User: The target is a putative anti-sigma B factor antagonist from Pseudoalteromonas, and the binder is an antibody Fv.

Target sequence: MTQLNFEQGAPDEFVLSGELSHETVAAIEFSKKFKLNDVNRIIFDLSAISRVDTAGLAWLIHTLSELQQQEIHLTLRNVPEQLQKLMQLVQVSQLFE

Starting Fv: VH: QVQLVQSGAEVKKPGSSVKVSCKASGGSFSFNEFSWVRQAPGQGLEWMGWIDSKDGKTNYAQKFQGRVIITADESSNTAYMELNSLKSEDTAVYYCAKVVPLIDFSGNDVELDYPLIWGQGTMVTVSS VL: DIVLTQTPLSLPVSLGDQASISCRSSQSLLDSNGRNNLHWYLQKPGQSPKLLIYKASNRLSGVPDRFSGSGSGTDFTLKISRVEAEDLGVYFCSQDRIKGPYTFGAGTKLELK

The two are predicted to dock like this:
Amino acid sequence: MTQLNFEQGAPDEFVLSGELSHETVAAIEFSKKFKLNDVNRIIFDLSAISRVDTAGLAWLIHTLSELQQQEIHLTLRNVPEQLQKLMQLVQVSQLFE
Amino acid sequence: QVQLVQSGAEVKKPGSSVKVSCKASGGSFSFNEFSWVRQAPGQGLEWMGWIDSKDGKTNYAQKFQGRVIITADESSNTAYMELNSLKSEDTAVYYCAKVVPLIDFSGNDVELDYPLIWGQGTMVTVSS
Amino acid sequence: DIVLTQTPLSLPVSLGDQASISCRSSQSLLDSNGRNNLHWYLQKPGQSPKLLIYKASNRLSGVPDRFSGSGSGTDFTLKISRVEAEDLGVYFCSQDRIKGPYTFGAGTKLELK
């Protein structure tokens, strides 16, 4: 079954596993799923992510926006090469053209 | 490629009101917030307030409380700033600005930063 | 509110000179992730501000490498190693360590002697 799973290690650290894709992210609102009391930073560890597409990236950016509105900074750790390439393309499209 | 296009210049009489629009377009991702900043001739930048276009939540600078109304239309990705009871000292260029994520790499880790991008500005002149 | 104090307010130069602009914050802009929430913008005459340096020292892609930012905490510096005509205008520092109100330095006008 294609899934995206969250495993909370420390109060501010989550290991994501599975896929960040159009098949997995549509129903997930991270800020509603977890209580984030007294944190000003969250870490997503992406070392267990097996597949990423542009919908997965859109979900990450949306999640960062929601956390920013709560004054919480999101840091991504161990970002897969595929996602790094997608992020580079988005940065070019948003800032240089 | 994110662009903010503002409505055109306006000339107003003291005591009247002005409403400036700001439409966001382009780019792959934008945050939901719009800020309004003004700049009087030869002066610095002065933040007026902020709106989250998704839920309509606002935050106004104390100087403008009671005179400014910031609204947004999520469906058209457009924000509005209305300034009431205009005085000659309200003569300024009015800018909208939005947060755009900036991606910063450090090895296999990523930080996102949130700089502002700015619209072209709208000159509002208040004169008798 | 966090006050940003820029010096000098006017910086007359000749083309090819090195220029140095200071921004001092009333409170530390260093966040819990070790990043400084201080940004530098250039506003050319008749134009809106354009981002040059974000998070104190990171040059936006496409900005010439003659621009550099440095500093941490409360004291920050923007340097231009060889001023060109296209660099003339007003430089602003800004902070977003505290979201709403964002605050700005008064600006430094880089102009020809």

Where is the site?

Model: It spans helices around I61 and M87 and a strand from H73 to R77. Unprefixed residues are the target's, while H: and L: mark the binder's heavy and light chains, each numbered sequentially. All structures and binding effects here are computed, not measured.

User: The first step pairs H:I103V with L:S61G. The isoleucine, in CDR-H3, rests against M87 and Q91, and the serine touches F96. Is binding tighter or looser?

Model: Far looser in the prediction, with no reliable pose. Valine may fill the space by M87 poorly, but either mutation could be responsible. The starting design remains the current lead.

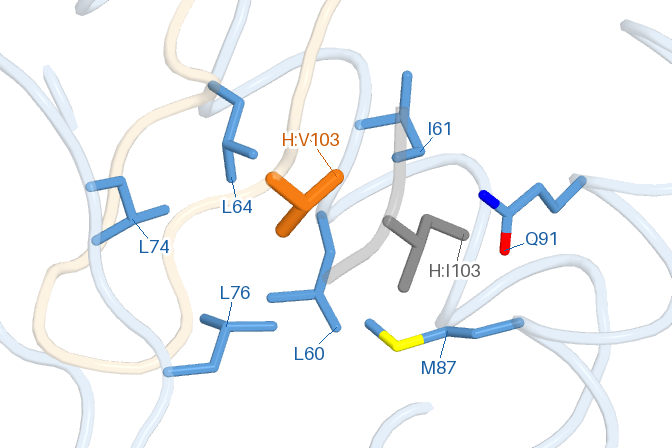
H:I103V laid onto the earlier pose near M87 and Q91, with the old side chain gray, the new one orange and target residues blue. The close-ups each come from a single predicted structure, whose polar contacts are dashed; a bond that most other predictions lack is treated as absent in the text.

User: L:K99, in CDR-L3, only grazes Q68 and Q69. What happens with L:K99Y?

Model: Predicted binding goes up, making this the current lead. Tyrosine lies against Q69, plausibly offering a broader, firmer surface than flexible lysine, though contacts also shift elsewhere.

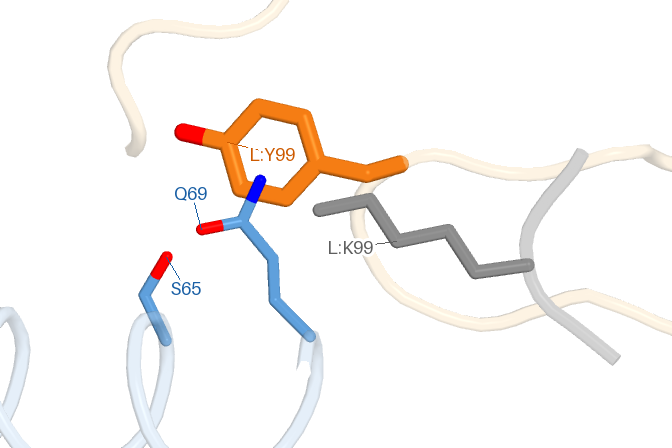
L:K99Y near S65 and Q69, with the old binder laid onto the new pose.

User: Next come H:V110I and H:P115G. The valine pairs backbones with L76 and touches L76, V79 and M87, while the proline has no steady contact. Is binding better?

Model: Much better, as modelled, and both are carried forward. Isoleucine keeps the pairing and touches V79 and M87, while H:L112 gains backbone hydrogen bonds with H73 and L74. Added bulk or a freer loop may seat CDR-H3 along the strand; the effects cannot be separated.

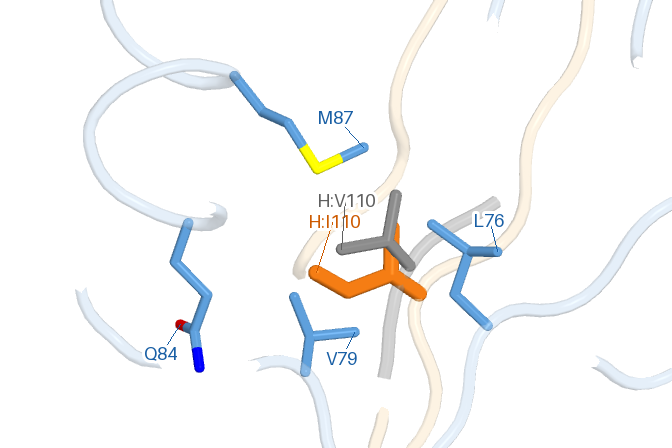
H:V110I beside L76, V79, Q84 and M87.

User: H:I103 contacts M87, and its backbone hydrogen-bonds to Q91. Does H:I103N bind more tightly or more loosely than the current lead?

Model: Far more loosely, by prediction, and no convincing pose emerges. A polar amide probably suits the greasy M87 surface badly.

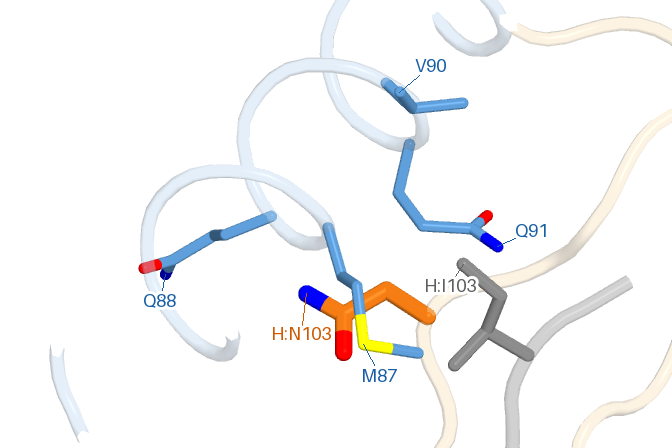
H:I103N near M87, Q88, V90 and Q91.

User: H:L112 nestles against L64, L74 and L76. What does H:L112R do?

Model: Computed binding drops sharply, leaving no trustworthy pose. Burying a long, charged side chain among leucines is probably costly.

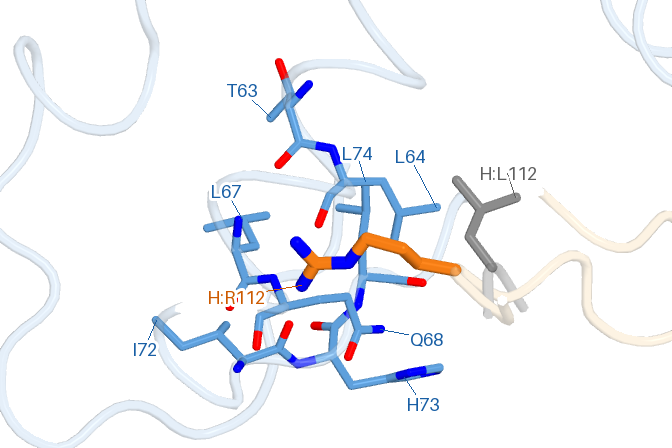
H:L112R laid onto the earlier pose near L64, H73 and L74.

User: H:F31, in CDR-H1, covers I61, L64 and S65. Is H:F31L an improvement?

Model: No, it is predicted to be worse. Leucine reaches the same residues, so the contacts alone don't explain it. A flat ring may cover this helix face more fully.

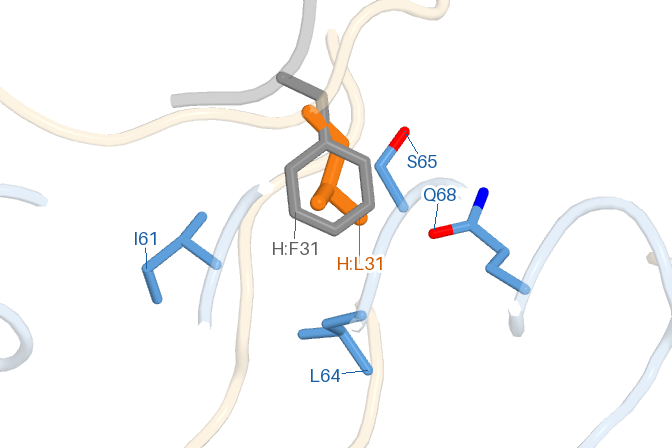
H:F31L against I61, L64, S65 and Q68.

User: Now H:I103F comes with H:D104K. The isoleucine still meets M87 and Q91, and the aspartate has no lasting contact. Tighter or looser?

Model: Tighter in the model, so this becomes the current lead. Phenylalanine lies against M87, V90 and Q91 and keeps the backbone hydrogen bond, while lysine makes no steady contact. Fuller hydrophobic packing is a plausible reason, though the charge reversal may contribute.

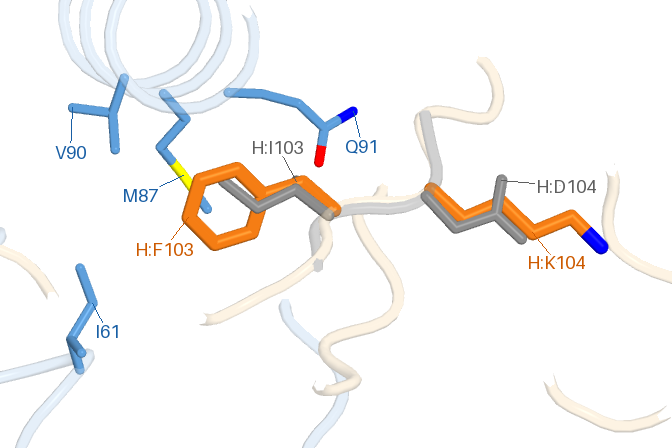
H:I103F and H:D104K, with I61, M87, V90 and Q91.

User: In CDR-L1, L:S32 and L:N33 both hydrogen-bond to N40. What happens with L:S32P plus L:N33S?

Model: Binding likely stays put, and the current lead stands. Proline bonds to N40 through its backbone and touches E71, while serine touches N40 without the hydrogen bond. Gains and losses may cancel at this polar edge.

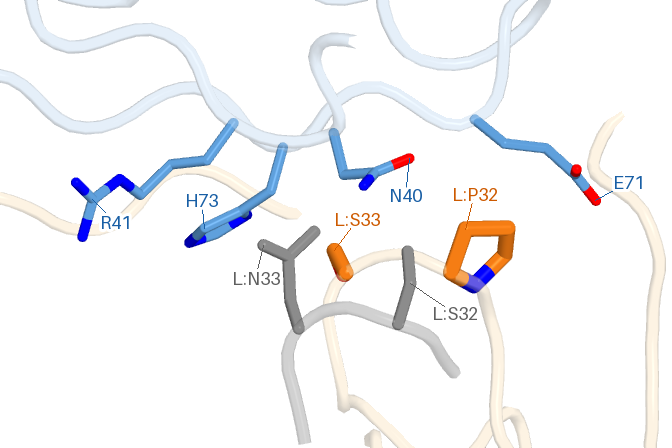
L:S32P and L:N33S near N40, R41, E71 and H73.

User: H:L112 sits among L64, L74 and L76, and L:L60 touches L95. Is binding better after H:L112V with L:L60F?

Model: No, the prediction is worse. Valine keeps the backbone bonds but stops packing against L74, while phenylalanine still meets L95. Valine may be too short, although the light-chain mutation could share the blame.

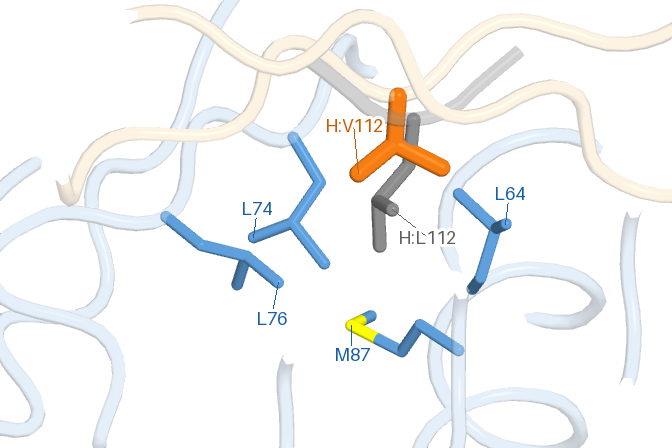
H:L112V with L64, L74, L76 and M87.

User: Does H:F31S, replacing the ring over I61, L64 and S65, tighten or loosen binding?

Model: It is expected to loosen it. Serine merely brushes S65, presumably leaving the hydrophobic I61 and L64 less covered.

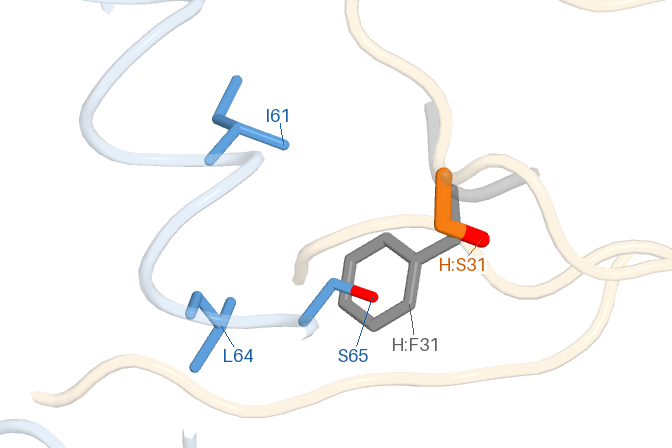
H:F31S near I61, L64 and S65.

User: L:D31, in CDR-L1, holds no steady contact. What happens with L:D31S?

Model: Modelled binding rises, and the current lead takes on this mutation. Serine hydrogen-bonds to E71, and L:N33 gains a bond to that residue's backbone. Aspartate probably repels the glutamate, whereas a neutral hydroxyl can donate to it.

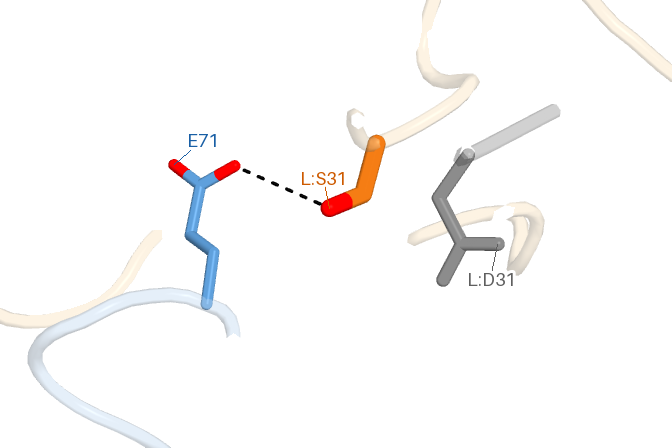
L:D31S beside E71.

User: H:I110 touches V79, Q84 and M87, and H:Y114 leans on Q68. Do H:I110L and H:Y114W improve binding?

Model: No, together they are predicted to be far worse. Leucine keeps the backbone pairing and M87 but trades V79 and Q84 for L76, while tryptophan stays on Q68. The beta-branching of isoleucine may suit a strand better, or tryptophan may be too bulky.

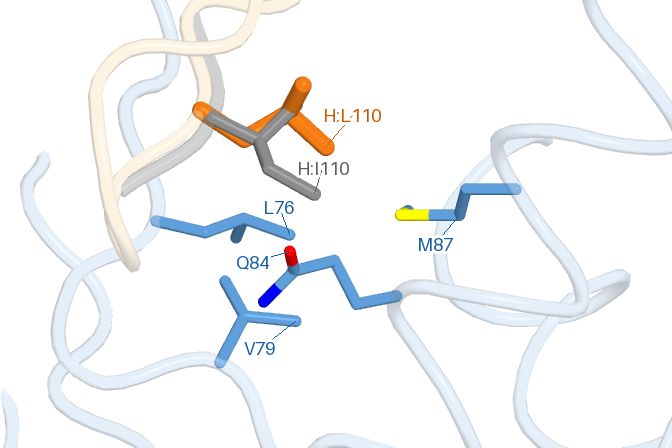
H:I110L with L76, V79, Q84 and M87.

User: H:L102 hardly reaches Q91. Is H:L102E tighter or looser?

Model: Looser, the model suggests. Glutamate gains a hydrogen bond to Q91, but H:F29 loses its bond to Q94 and H:E111 lets go of H73. The new bond may not repay those losses and the cost of pulling a charge from water.

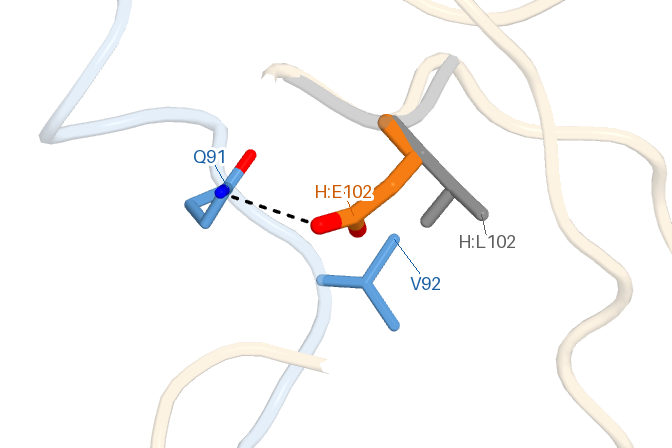
H:L102E near Q91 and V92.

User: H:F31 lies over I61, L64 and S65, while H:D109 touches R77 and bonds to the N78 backbone. What happens with H:F31D plus H:D109S?

Model: Computed binding goes down. Aspartate only skims S65, and serine scarcely meets L76 and R77. Losing the ring fits the other results at H:31, but removing a negative charge beside R77 may also matter.

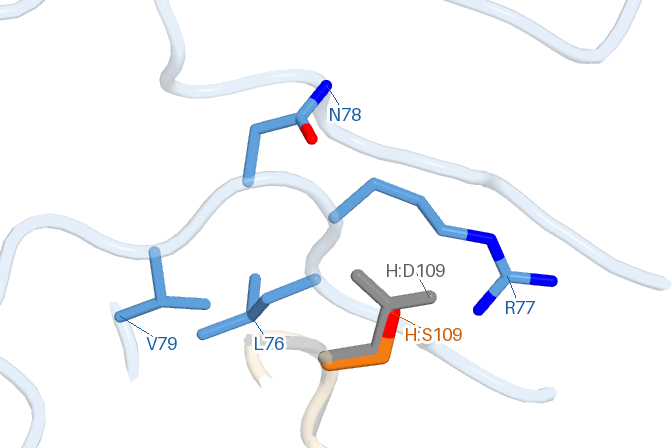
H:D109S near L76, R77, N78 and V79.

User: H:I110 contacts V79, Q84 and M87, and H:L112 contacts L64, L74 and L76. Is binding better with H:I110M and H:L112Y?

Model: No, far worse in the prediction. Methionine touches L76 and M87 but loses V79 and Q84. Tyrosine packs only against L64 and loses the backbone bond to H73. Both keep their strand pairing, so poor side-chain fit at either position is a likely cause.

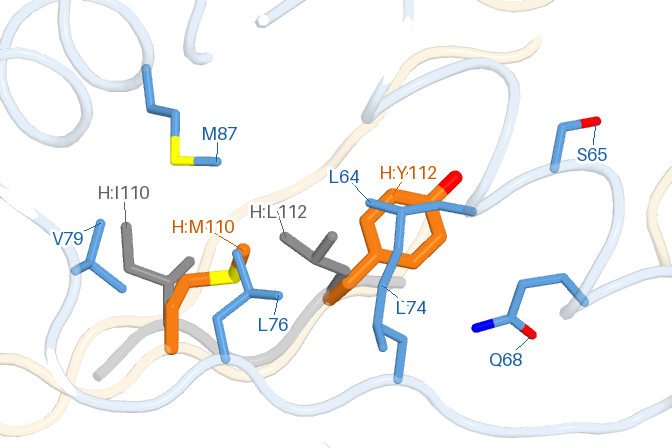
H:I110M and H:L112Y, with L64, L74, L76, V79 and M87.

User: Which design is best overall?

Model: The one carrying H:I103F, H:D104K, H:V110I, H:P115G, L:D31S and L:K99Y. It has a confident modelled interface and is predicted to bind far better than the start.

Its sequence: VH: QVQLVQSGAEVKKPGSSVKVSCKASGGSFSFNEFSWVRQAPGQGLEWMGWIDSKDGKTNYAQKFQGRVIITADESSNTAYMELNSLKSEDTAVYYCAKVVPLFKFSGNDIELDYGLIWGQGTMVTVSS VL: DIVLTQTPLSLPVSLGDQASISCRSSQSLLSSNGRNNLHWYLQKPGQSPKLLIYKASNRLSGVPDRFSGSGSGTDFTLKISRVEAEDLGVYFCSQDRIYGPYTFGAGTKLELK

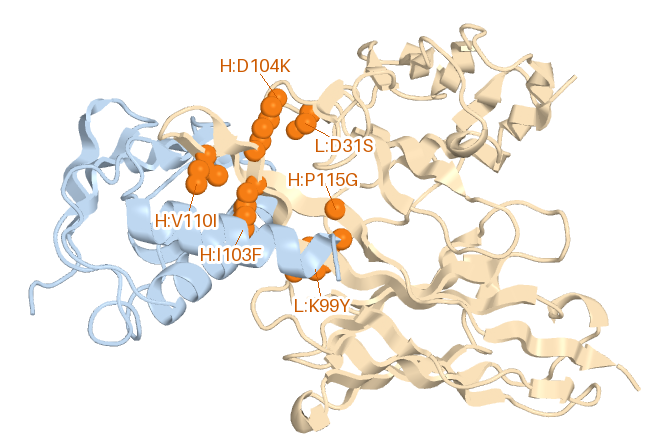
The final complex, with the target pale blue, the binder pale orange and side chains that differ from the start as orange spheres.

User: What does this target want from a binder?

Model: The predictions favor a CDR-H3 that pairs backbones with the target from L74 to V79 while hydrophobic side chains fill the neighboring surface. That means leucine at H:112 among L64, L74 and L76, isoleucine at H:110 by V79 and M87, and a large nonpolar residue such as phenylalanine at H:103. The preferences at H:110 and for that phenylalanine rest on paired mutations. In CDR-H1, H:F31 is favored over I61 and L64, with the untested H:F29 packing nearby. At the rim, the model prefers tyrosine at L:99 against Q69 and a neutral hydrogen-bond donor at L:31 facing E71.

It disfavors polar or charged side chains in the hydrophobic patches, smaller residues at H:31, glutamate at H:102 and an acid beside E71. Variants that resize H:112 or put leucine or methionine at H:110 also fare poorly, so shape appears to matter as much as hydrophobicity.